The target is HTH arsR-type domain-containing protein, shown first, followed by the starting antibody Fv with its VH and VL chains.

Target: MEGNSCIRLYADQAQIMACKSKLKAAEKAFASLSAVLSLAGNEVRLKILYLLEEEKELCPCDLSDILGMTIPAISQHLKKLKDGGIVQTQKDGQTVFYSLVKELLPIVKPFFTHINSETFKTEVT

Starting design: VH: EVQLVESGGGLVQPGGSLRLSCAASGFTINSYVMHWVRQAPGKGLEWVAATVPRFGFSTYADSVKGRFTISADTSKNTAYLQMNSLRAEDTAVYYCARGGDDSPFDFAYWGQGTLVTVSS VL: DIQMTQSPSSLSASVGDRVTITCRASQSISYYLAWYQQKPGKAPKLLIYSASKLQSGVPSRFSGSRSGTDFTLTISSLQPEDFATYYCQQGYEGYTFGQGTKVEIK

Predicted starting complex, target first:
Amino acid sequence: MEGNSCIRLYADQAQIMACKSKLKAAEKAFASLSAVLSLAGNEVRLKILYLLEEEKELCPCDLSDILGMTIPAISQHLKKLKDGGIVQTQKDGQTVFYSLVKELLPIVKPFFTHINSETFKTEVT
Amino acid sequence: EVQLVESGGGLVQPGGSLRLSCAASGFTINSYVMHWVRQAPGKGLEWVAATVPRFGFSTYADSVKGRFTISADTSKNTAYLQMNSLRAEDTAVYYCARGGDDSPFDFAYWGQGTLVTVSS
Amino acid sequence: DIQMTQSPSSLSASVGDRVTITCRASQSISYYLAWYQQKPGKAPKLLIYSASKLQSGVPSRFSGSRSGTDFTLTISSLQPEDFATYYCQQGYEGYTFGQGTKVEIK
């Protein structure tokens, strides 16, 4: 039985070194983008981010009602997003509202655009 | 005691470049969005740019896109504004600003400002 | 872009007067509006955030209100230190300032 192997007759050293150089130059960008994607790459958290973009701000009770999840479960996800720096909070009386850090919208908005195009979402009655 | 101290303003010819610094103290810039806001002499306020130092993402006003670059060095707790291809209309006092803890949509903290003059 | 239209551009008032400044947004901005005071040669100072909330250390004679896309800053009894220029600013989408209102002594 033949195992997995990588066969090439000649390594292109210039291509390999150029790729290594590109990765080194972008090292911080890869780390930070990966952190954002890891937080957004959960279905519940992605839905939360989608709803916050659409509604601008929501409280944990709103998200619990919309998503059909308990407030403790929602709060665990909100804590991860907040600790990760993707969402922020503001208070209105005793209610805490969550919103997207809007400077991060260019990174996450393409996902929402894709989601909307797949559903053929319409704003008509 | 949140403090923001701008520096690097001065006189520069059109087409020139200048780099502004905003030294922050009393908080870590890694936990906030940092902003630049400018005011031309005798005129109103104009937002210029924002950066998210934690992620290195930045946004710009249309009037400065492609010419200005906002950045941050979290190890020095300092934000920067690199201004290239300067024009006479860029003449202004440049303020560094940070949002409030209870509402991130406003500018609760401001530096003293640094004057940039672009004259031919 | 969201335009913020401030009125009046200037006004003259006496100490003790009630002063009202209006800011209109070109579209809905919810409550994402702030008011600033600026004195000559100084940085702006935040007075009101979230349309109606008083910033810490700001005298209670300052208040803010919202009706739809119309926002109002009120100074209930003008004091000598209140002669300044006032700006509104929306933070709903991007950041846009009104053109300012200069409050001068009569």
């Amino acid at each position: 039985m033949e195992g997995n192997s990588c066969i090439r007759l000649y390594a292109d050293q210039a291509q390999i070194m150029a790729c290594k150089s590109k990765l080194k130059a972008a090292e911080k960008a890869f780390a930070s983008l990966s952190a954002v994607l890891s937080l957004a790459g959960n279905e519940v958290r992605l839905k939360i981010l989608y709803l916050l973009e659409e509604e601008k701000e929501l409280c944990p009770c709103d998200l619990s009602d919309i998503l059909g999840m308990t407030i403790p479960a929602i709060s665990q996800h909100l804590k991860k997003l907040k600790d990760g720096g993707i969402v922020q909070t503001q208070k209105d009386g005793q209610t805490v509202f969550y919103s997207l850090v809007k400077e991060l919208l260019p990174i996450v908005k393409p996902f929402f655009t894709h989601i909307n195009s797949e559903t053929f979402k319409t704003e008509v009655t | 005691e949140v403090q923001l101290v701008e520096s690097g303003g001065g006189l520069v010819q059109p087409g020139g470049s200048l780099r502004l610094s905003c030294a922050a103290s009393g908080f870590t810039i890694n936990s906030y969005v940092m902003h630049w806001v400018r005011q031309a002499p005798g005129k109103g306020l104009e937002w210029v740019a924002a950066t998210v130092p934690r992620f290195g993402f930045s946004t710009y006003a249309d009037s400065v896109k492609g010419r200005f670059t906002i950045s941050a060095d979290t190890s020095k707790n300092t934000a920067y504004l690199q201004m290239n291809s300067l024009r006479a209309e860029d003449t202004a006092v440049y303020y560094c600003a940070r949002g409030g803890d209870d509402s991130p949509f406003d500018f609760a903290y401001w530096g003293q400002g640094t004057l940039v003059t672009v004259s031919s | 872009d969201i335009q913020m239209t401030q009125s009046p551009s200037s006004l003259s008032a006496s100490v003790g007067d009630r002063v009202t400044i209006t800011c209109r947004a070109s579209q809905s901005i919810s409550y994402y509006l702030a008011w600033y005071q600026q004195k000559p040669g100084k940085a702006p100072k935040l007075l009101i955030y979230s349309a109606s909330k008083l910033q810490s250390g700001v005298p209670s004679r300052f208040s803010g209100s919202r009706s739809g896309t119309d926002f109002t800053l009120t100074i209930s009894s003008l004091q000598p230190e209140d002669f300044a220029t006032y700006y509104c600013q929306q933070g709903y989408e991007g950041y846009t300032f009104g053109q300012g209102t200069k409050v001068e002594i009569k």

Every structure and every ranking below is computed, an estimate of how good the interface looks, and no experiment stands behind any of it.

Trial 1 makes one substitution, Phe105Trp in CDR-H3 of VH (residues are counted sequentially along each chain). The score shows no real change, so the starting design remains the best design so far. Phe105 of VH rests against Gln90 of the target, and Trp105 does the same. One large aromatic replaces another on the same neighbor, which probably explains the level result.

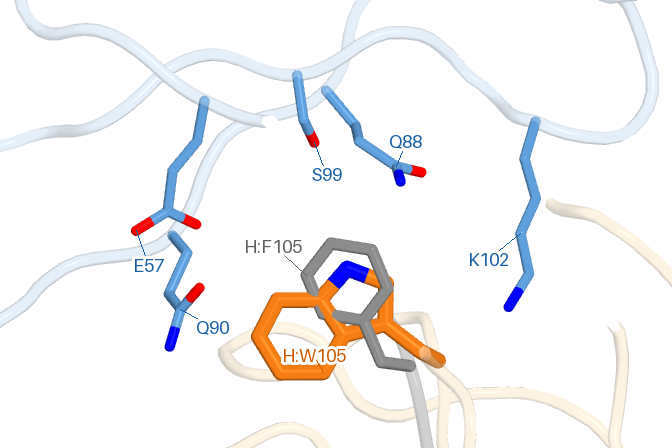
VH Phe105Trp, with the old side chain in gray, the new one in orange, and target residues including Gln90, Ser99 and Lys102 in blue. Dashes in these pictures mark polar contacts in a single prediction; a bond that most other predictions lack is treated as absent in the text.

Trial 2 starts again from the same design and pairs VH Phe105Trp with Tyr31Arg in CDR-L1 of VL. The pair is superior by the score, and both substitutions are carried forward. In this model Trp105 reaches Ser99 and Lys102 of the target as well as Gln90. At VL position 31, tyrosine's hydrogen bond to target Glu57 gives way to a salt bridge from arginine, which also lies against Asp92. A positive side chain plausibly suits these two acidic residues. Trp105 alone changed little, but arginine alone is untested, so the predicted gain belongs to the pair.

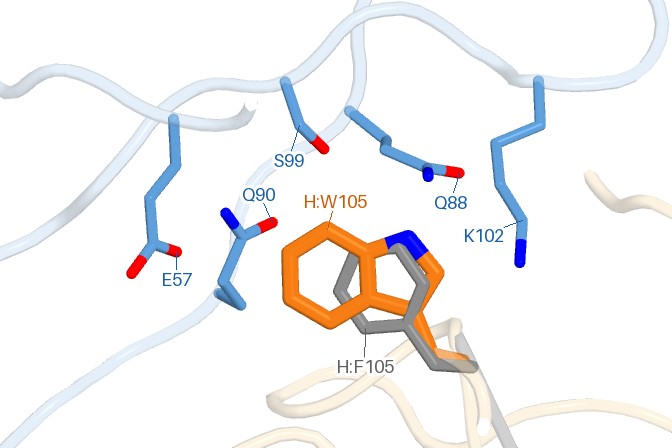
VH Phe105Trp as modelled in trial 2, near target residues Gln90, Ser99 and Lys102.

Trial 3 combines Phe55Asp in CDR-H2 of VH with Tyr95Glu in CDR-L3 of VL. The result is a large predicted loss, and neither is kept. Phe55 sits among Ser32, Val36, Gly85 and Leu104 of the target, while VL Tyr95 lies on Lys102 and hydrogen-bonds to Glu103. The model does not place the variant reliably, so its new contacts cannot be read. A charged aspartate is likely a poor fit beside Val36 and Leu104, and the share of each substitution stays unknown.

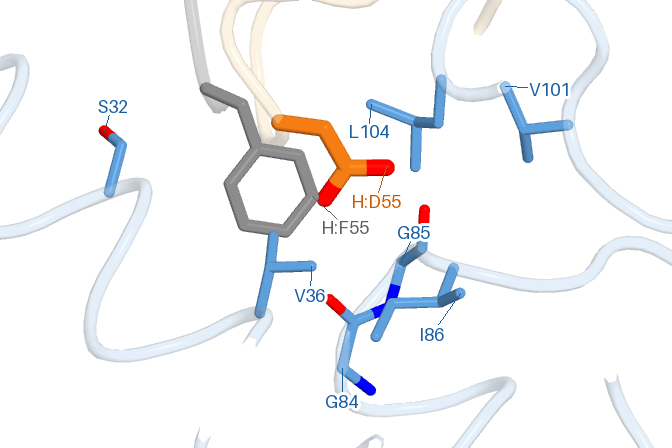
VH Phe55Asp laid onto the earlier design's pose, with target residues Ser32, Val36, Gly85 and Leu104.

Trial 4 joins Ser103Gly in CDR-H3 of VH to Tyr95Trp in CDR-L3 of VL. This pair is far inferior by the score, and the best design so far stands. VH Ser103 only grazes target Gln90 beforehand, whereas VL Tyr95 holds its contacts with Lys102 and Glu103. Again the variant has no dependable placement. Tryptophan is aromatic but bulkier than tyrosine, so size may be part of the problem, though the two changes are not separated.

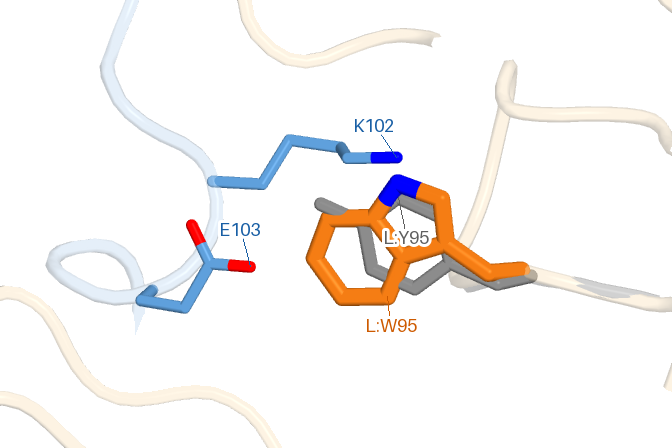
VL Tyr95Trp laid onto the earlier design's pose, beside target residues Lys102 and Glu103.

Trial 5 brings together Pro104Lys in CDR-H3 of VH and Lys53Asn in CDR-L2 of VL. It yields a predicted gain, and both substitutions join the best design so far. Pro104 leans on target Gln88 and Gln90; Lys104 instead makes a hydrogen bond to Gln88 through its backbone. On VL, the salt bridge from Lys53 to Asp92 is exchanged for a hydrogen bond from Asn53 to the backbone of Lys91. Nearby, VH Asp102 gains a salt bridge with target Lys82, and the backbones of Asp102 and Ser103 both hydrogen-bond to that of Thr89. This fuller backbone pairing with a target strand may explain the gain, but the trial cannot say which substitution brings it about.

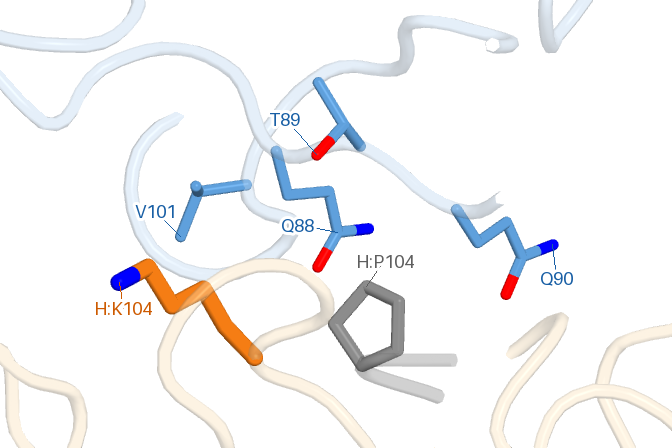
VH Pro104Lys at the target strand residues Gln88, Thr89 and Gln90.

Trial 6 tests two VL substitutions, Tyr32Ile in CDR-L1 and Tyr92Phe in CDR-L3. Together they are inferior by the score and are dropped. Tyr32 hydrogen-bonds to Glu57 and Ser99 of the target and touches Gln90; Ile32 retains only the Gln90 contact. Phe92 stays against Lys56, just as Tyr92 does. The loss of polar and aromatic character at position 32 is a reasonable suspect, but the pair was tested only together.

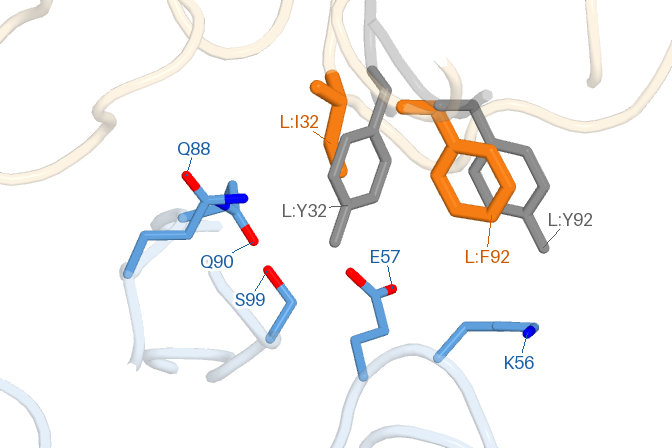
VL Tyr32Ile and Tyr92Phe, near target residues Lys56, Glu57, Gln90 and Ser99.

Trial 7 returns to VH position 55 with a single substitution, Phe55Tyr. It is superior by the score, and Tyr55 is carried forward. Phe55 now lies against Ala35, Val36, Ile86 and Leu104 of the target. Tyr55 keeps Val36 and Leu104, adds Ser32 and Gly84, and forms two hydrogen bonds, one from its own backbone to Ser32 and one from its side chain to the backbone of Gly84. Tyrosine probably succeeds by keeping the aromatic ring while adding a polar group.

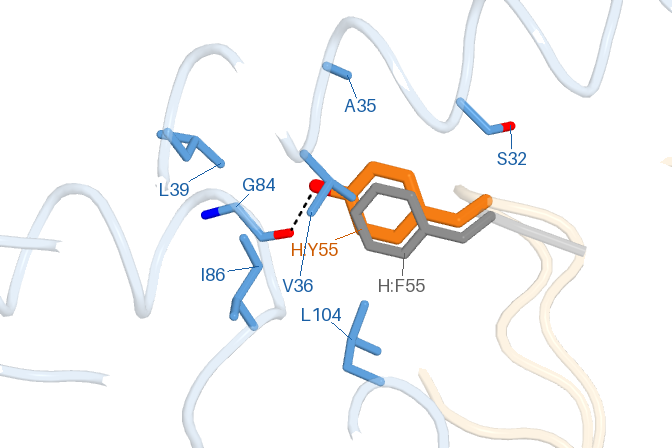
VH Phe55Tyr, surrounded by target residues Ser32, Val36, Gly84 and Leu104.

Trial 8 pairs Thr59Trp in CDR-H2 of VH with Tyr32Asn in CDR-L1 of VL. The score falls sharply, and neither is kept. Thr59 hydrogen-bonds to target Glu103 and rests on it; VL Tyr32 bonds to Glu57 and Ser99 and covers Glu57 and Gln90. No trustworthy pose emerges for the variant. Tryptophan is much larger than threonine, and asparagine lacks tyrosine's ring, so either change could be costly.

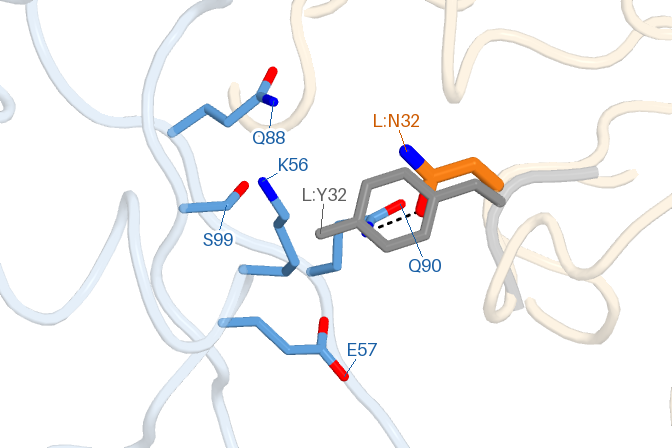
VL Tyr32Asn, with target residues Glu57, Gln90 and Ser99.

Trial 9 puts two smaller side chains into VL, Ser50Gly in CDR-L2 and Tyr92Val in CDR-L3. The outcome is a near tie, so the best design so far is unchanged. Ser50 gives up its hydrogen bond to target Gln90, and Val92 leaves Lys56 for a glancing touch on Lys102. In partial exchange, VL Arg31 settles against Gln90. Neither original contact appears essential in the model, unless the two changes offset each other.

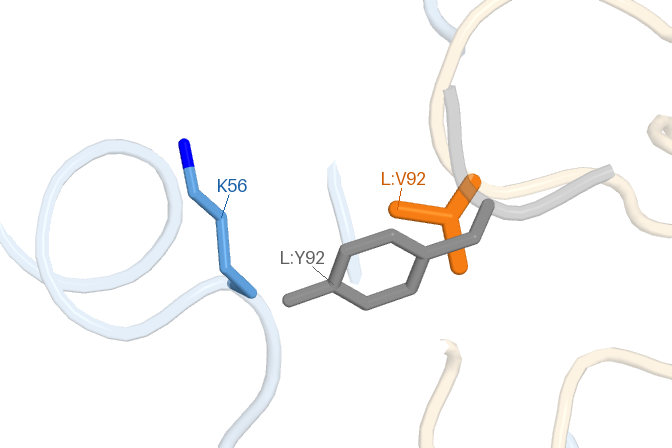
VL Tyr92Val, beside target residue Lys56.

Trial 10 combines Ser103Ala in CDR-H3 of VH with Gly94Asn in CDR-L3 of VL. The score barely moves, and neither substitution is adopted. Ala103 preserves the backbone-to-backbone hydrogen bond with target Thr89, and position 94 only skims Lys102 both before and after. Since the key contact at 103 comes from the backbone, a small change of side chain would be expected to matter little.

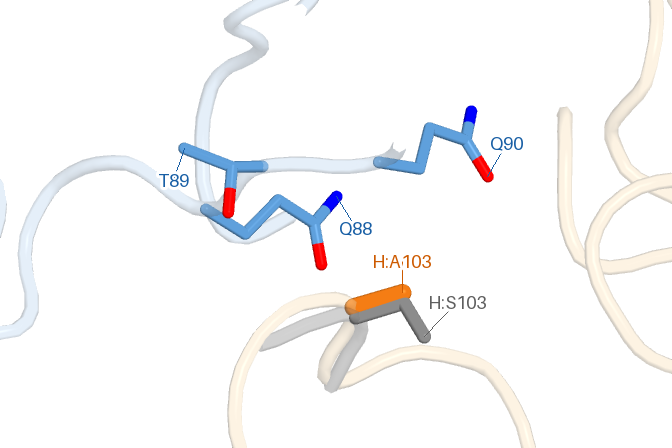
VH Ser103Ala, near target residues Gln88, Thr89 and Gln90.

Trial 11 changes only VL position 31, Arg31His. It ranks level with the best design so far, which keeps its arginine. Arg31 forms salt bridges with target Glu57 and Asp92; His31 has a hydrogen bond to Glu57 and spreads over Glu57, Gln90, Asp92 and Phe97. Histidine can be polar and aromatic at once, which may compensate for the lost salt bridges.

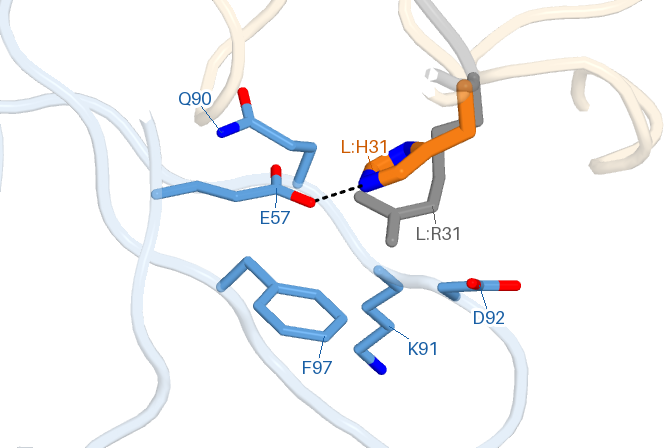
VL Arg31His, among target residues Glu57, Gln90, Asp92 and Phe97.

Trial 12 makes one VL substitution in CDR-L2, Ser50Pro. It brings no clear predicted gain or loss, and serine stays. The hydrogen bond from Ser50 to target Gln90 disappears, but Pro50 and the neighboring Tyr49 both rest on Gln90. Nonpolar contact seems able to stand in for the polar one here.

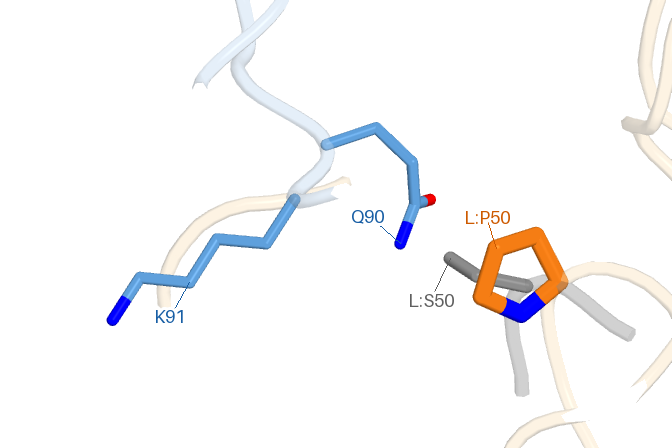
VL Ser50Pro, with target residues Gln90 and Lys91.

Trial 13 replaces two neighbors in CDR-H2 of VH, Arg54Ile and Tyr55Ile. The double substitution is far inferior by the score and is discarded. Arg54 hydrogen-bonds to the backbone of target Asp83 and Gly84, and Ile54 merely touches Gly84. Ile55 keeps the backbone bond to Ser32 and the Leu104 contact but loses Val36 and Gly84. Isoleucine cannot replace the side-chain hydrogen bonds at either position, a likely cause of the loss, though the two effects are not separated.

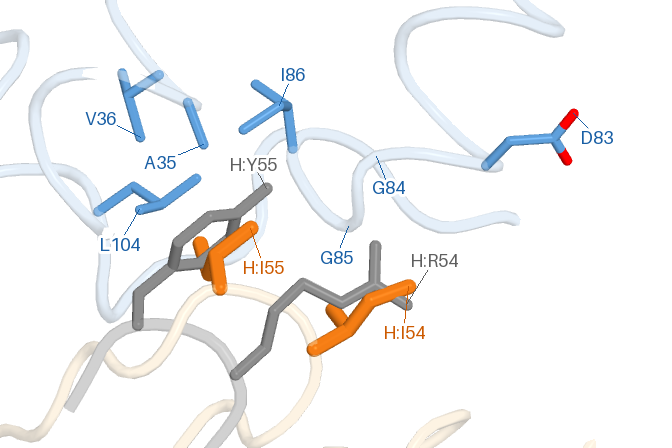
VH Arg54Ile and Tyr55Ile, facing target residues Val36, Asp83, Gly84 and Leu104.

Trial 14 couples Asp102Asn in CDR-H3 of VH with Tyr95Val in CDR-L3 of VL. The predicted loss is large, and both are rejected. Asp102 has a salt bridge with target Lys82 and a backbone hydrogen bond with Thr89; VL Tyr95 still serves Lys102 and Glu103. The variant's pose is too uncertain to interpret. Asparagine has no charge to offer Lys82, and valine has neither ring nor polar group, so both changes are suspects.

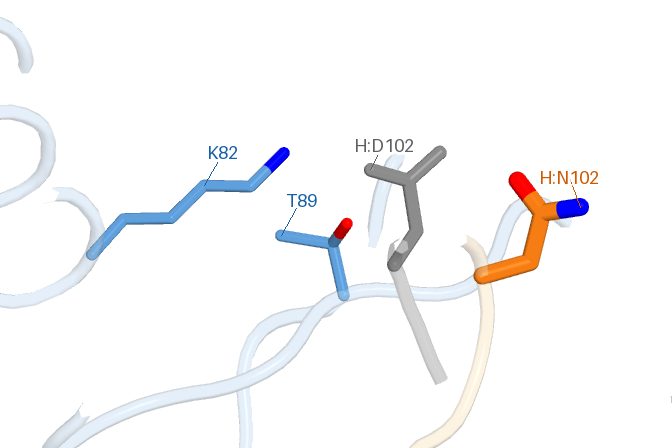
VH Asp102Asn laid onto the earlier design's pose, with target residues Lys82 and Thr89.

Trial 15 is a single substitution in CDR-L1 of VL, Tyr32Trp. It gives a predicted gain, and Trp32 is carried forward. Tyrosine's hydrogen bonds to target Glu57 and Ser99 are gone, yet Trp32 covers Lys56, Glu57, Gln90 and Ser99. VL Tyr92 also gains a backbone hydrogen bond to Lys56. The broader aromatic surface probably outweighs the lost polar contacts.

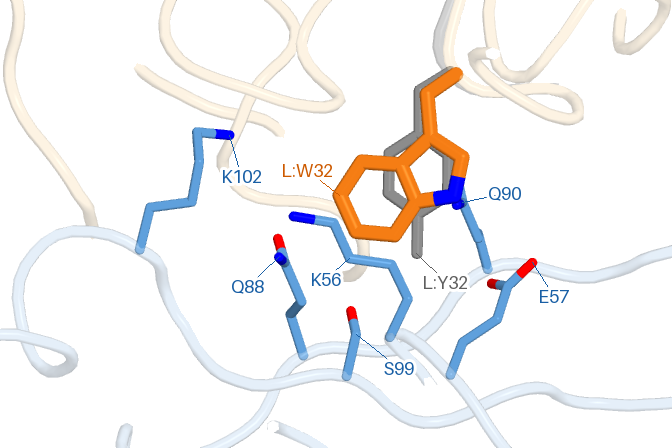
VL Tyr32Trp, against target residues Lys56, Glu57, Gln90 and Ser99.

Trial 16 alters two more CDR-H2 positions of VH, Gly56Leu and Phe57Val. It finishes about even, so neither is taken up. Gly56 has no steady contact, while Leu56 meets Lys28 and Ser32 of the target. Val57 still touches Leu104 and Ile107 but gives up Val36, and VH Thr59 loses its hydrogen bond to Glu103. New nonpolar contact and lost contacts may roughly cancel.

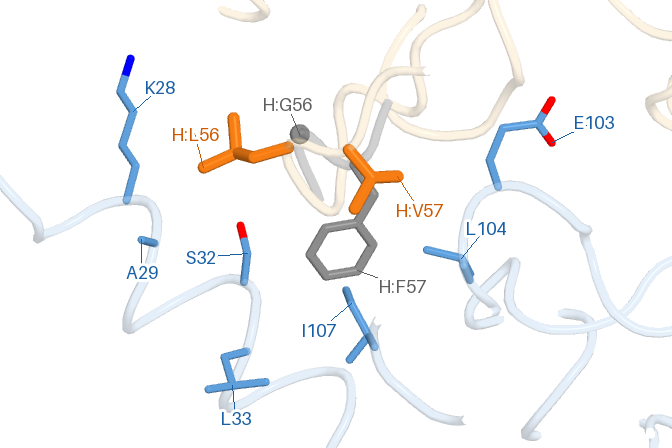
VH Gly56Leu and Phe57Val, near target residues Lys28, Ser32, Leu104 and Ile107.

The best design overall is therefore the one from trial 15, ranked far above the start, with moderate confidence in its modelled interface. It carries Phe55Tyr, Pro104Lys and Phe105Trp in VH, and Tyr31Arg, Tyr32Trp and Lys53Asn in VL.

Best design: VH: EVQLVESGGGLVQPGGSLRLSCAASGFTINSYVMHWVRQAPGKGLEWVAATVPRYGFSTYADSVKGRFTISADTSKNTAYLQMNSLRAEDTAVYYCARGGDDSKWDFAYWGQGTLVTVSS VL: DIQMTQSPSSLSASVGDRVTITCRASQSISRWLAWYQQKPGKAPKLLIYSASNLQSGVPSRFSGSRSGTDFTLTISSLQPEDFATYYCQQGYEGYTFGQGTKVEIK

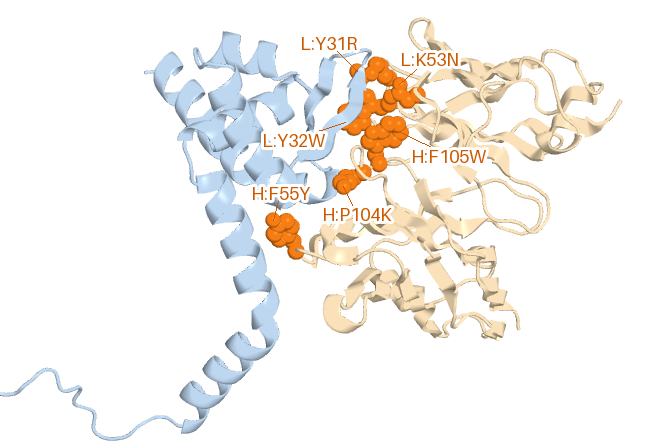
The whole complex, with the target in pale blue, the binder in pale orange, and the side chains that differ from the start as orange spheres.

For this target, the predictions favor an aromatic side chain with a polar group at VH 55, where tyrosine meets Ser32, Val36, Gly84 and Leu104; aspartate and isoleucine each appear in pairs that fail badly. Arginine at VH 54 and threonine at VH 59 look worth keeping, as does aspartate at VH 102 opposite Lys82, though each was changed only alongside another residue. The backbone of VH 102 to 104 should stay free to pair with the strand at Gln88 and Thr89, with lysine at 104 a reasonable choice.

On VL, position 32 favors a broad aromatic, tryptophan over tyrosine, while isoleucine and asparagine occur in losing pairs. Position 31 accepts arginine or histidine near Glu57 and Asp92. Tyrosine at VL 95 is best left alone: glutamate, tryptophan and valine all coincide with large predicted losses, although always with a second substitution. VL 50 looks tolerant, and VL 92 and VH 57 may be too, so they offer less to gain. Above all, the predictions warn against putting a charge into the pocket around VH 55 or giving up the polar contacts that flank it.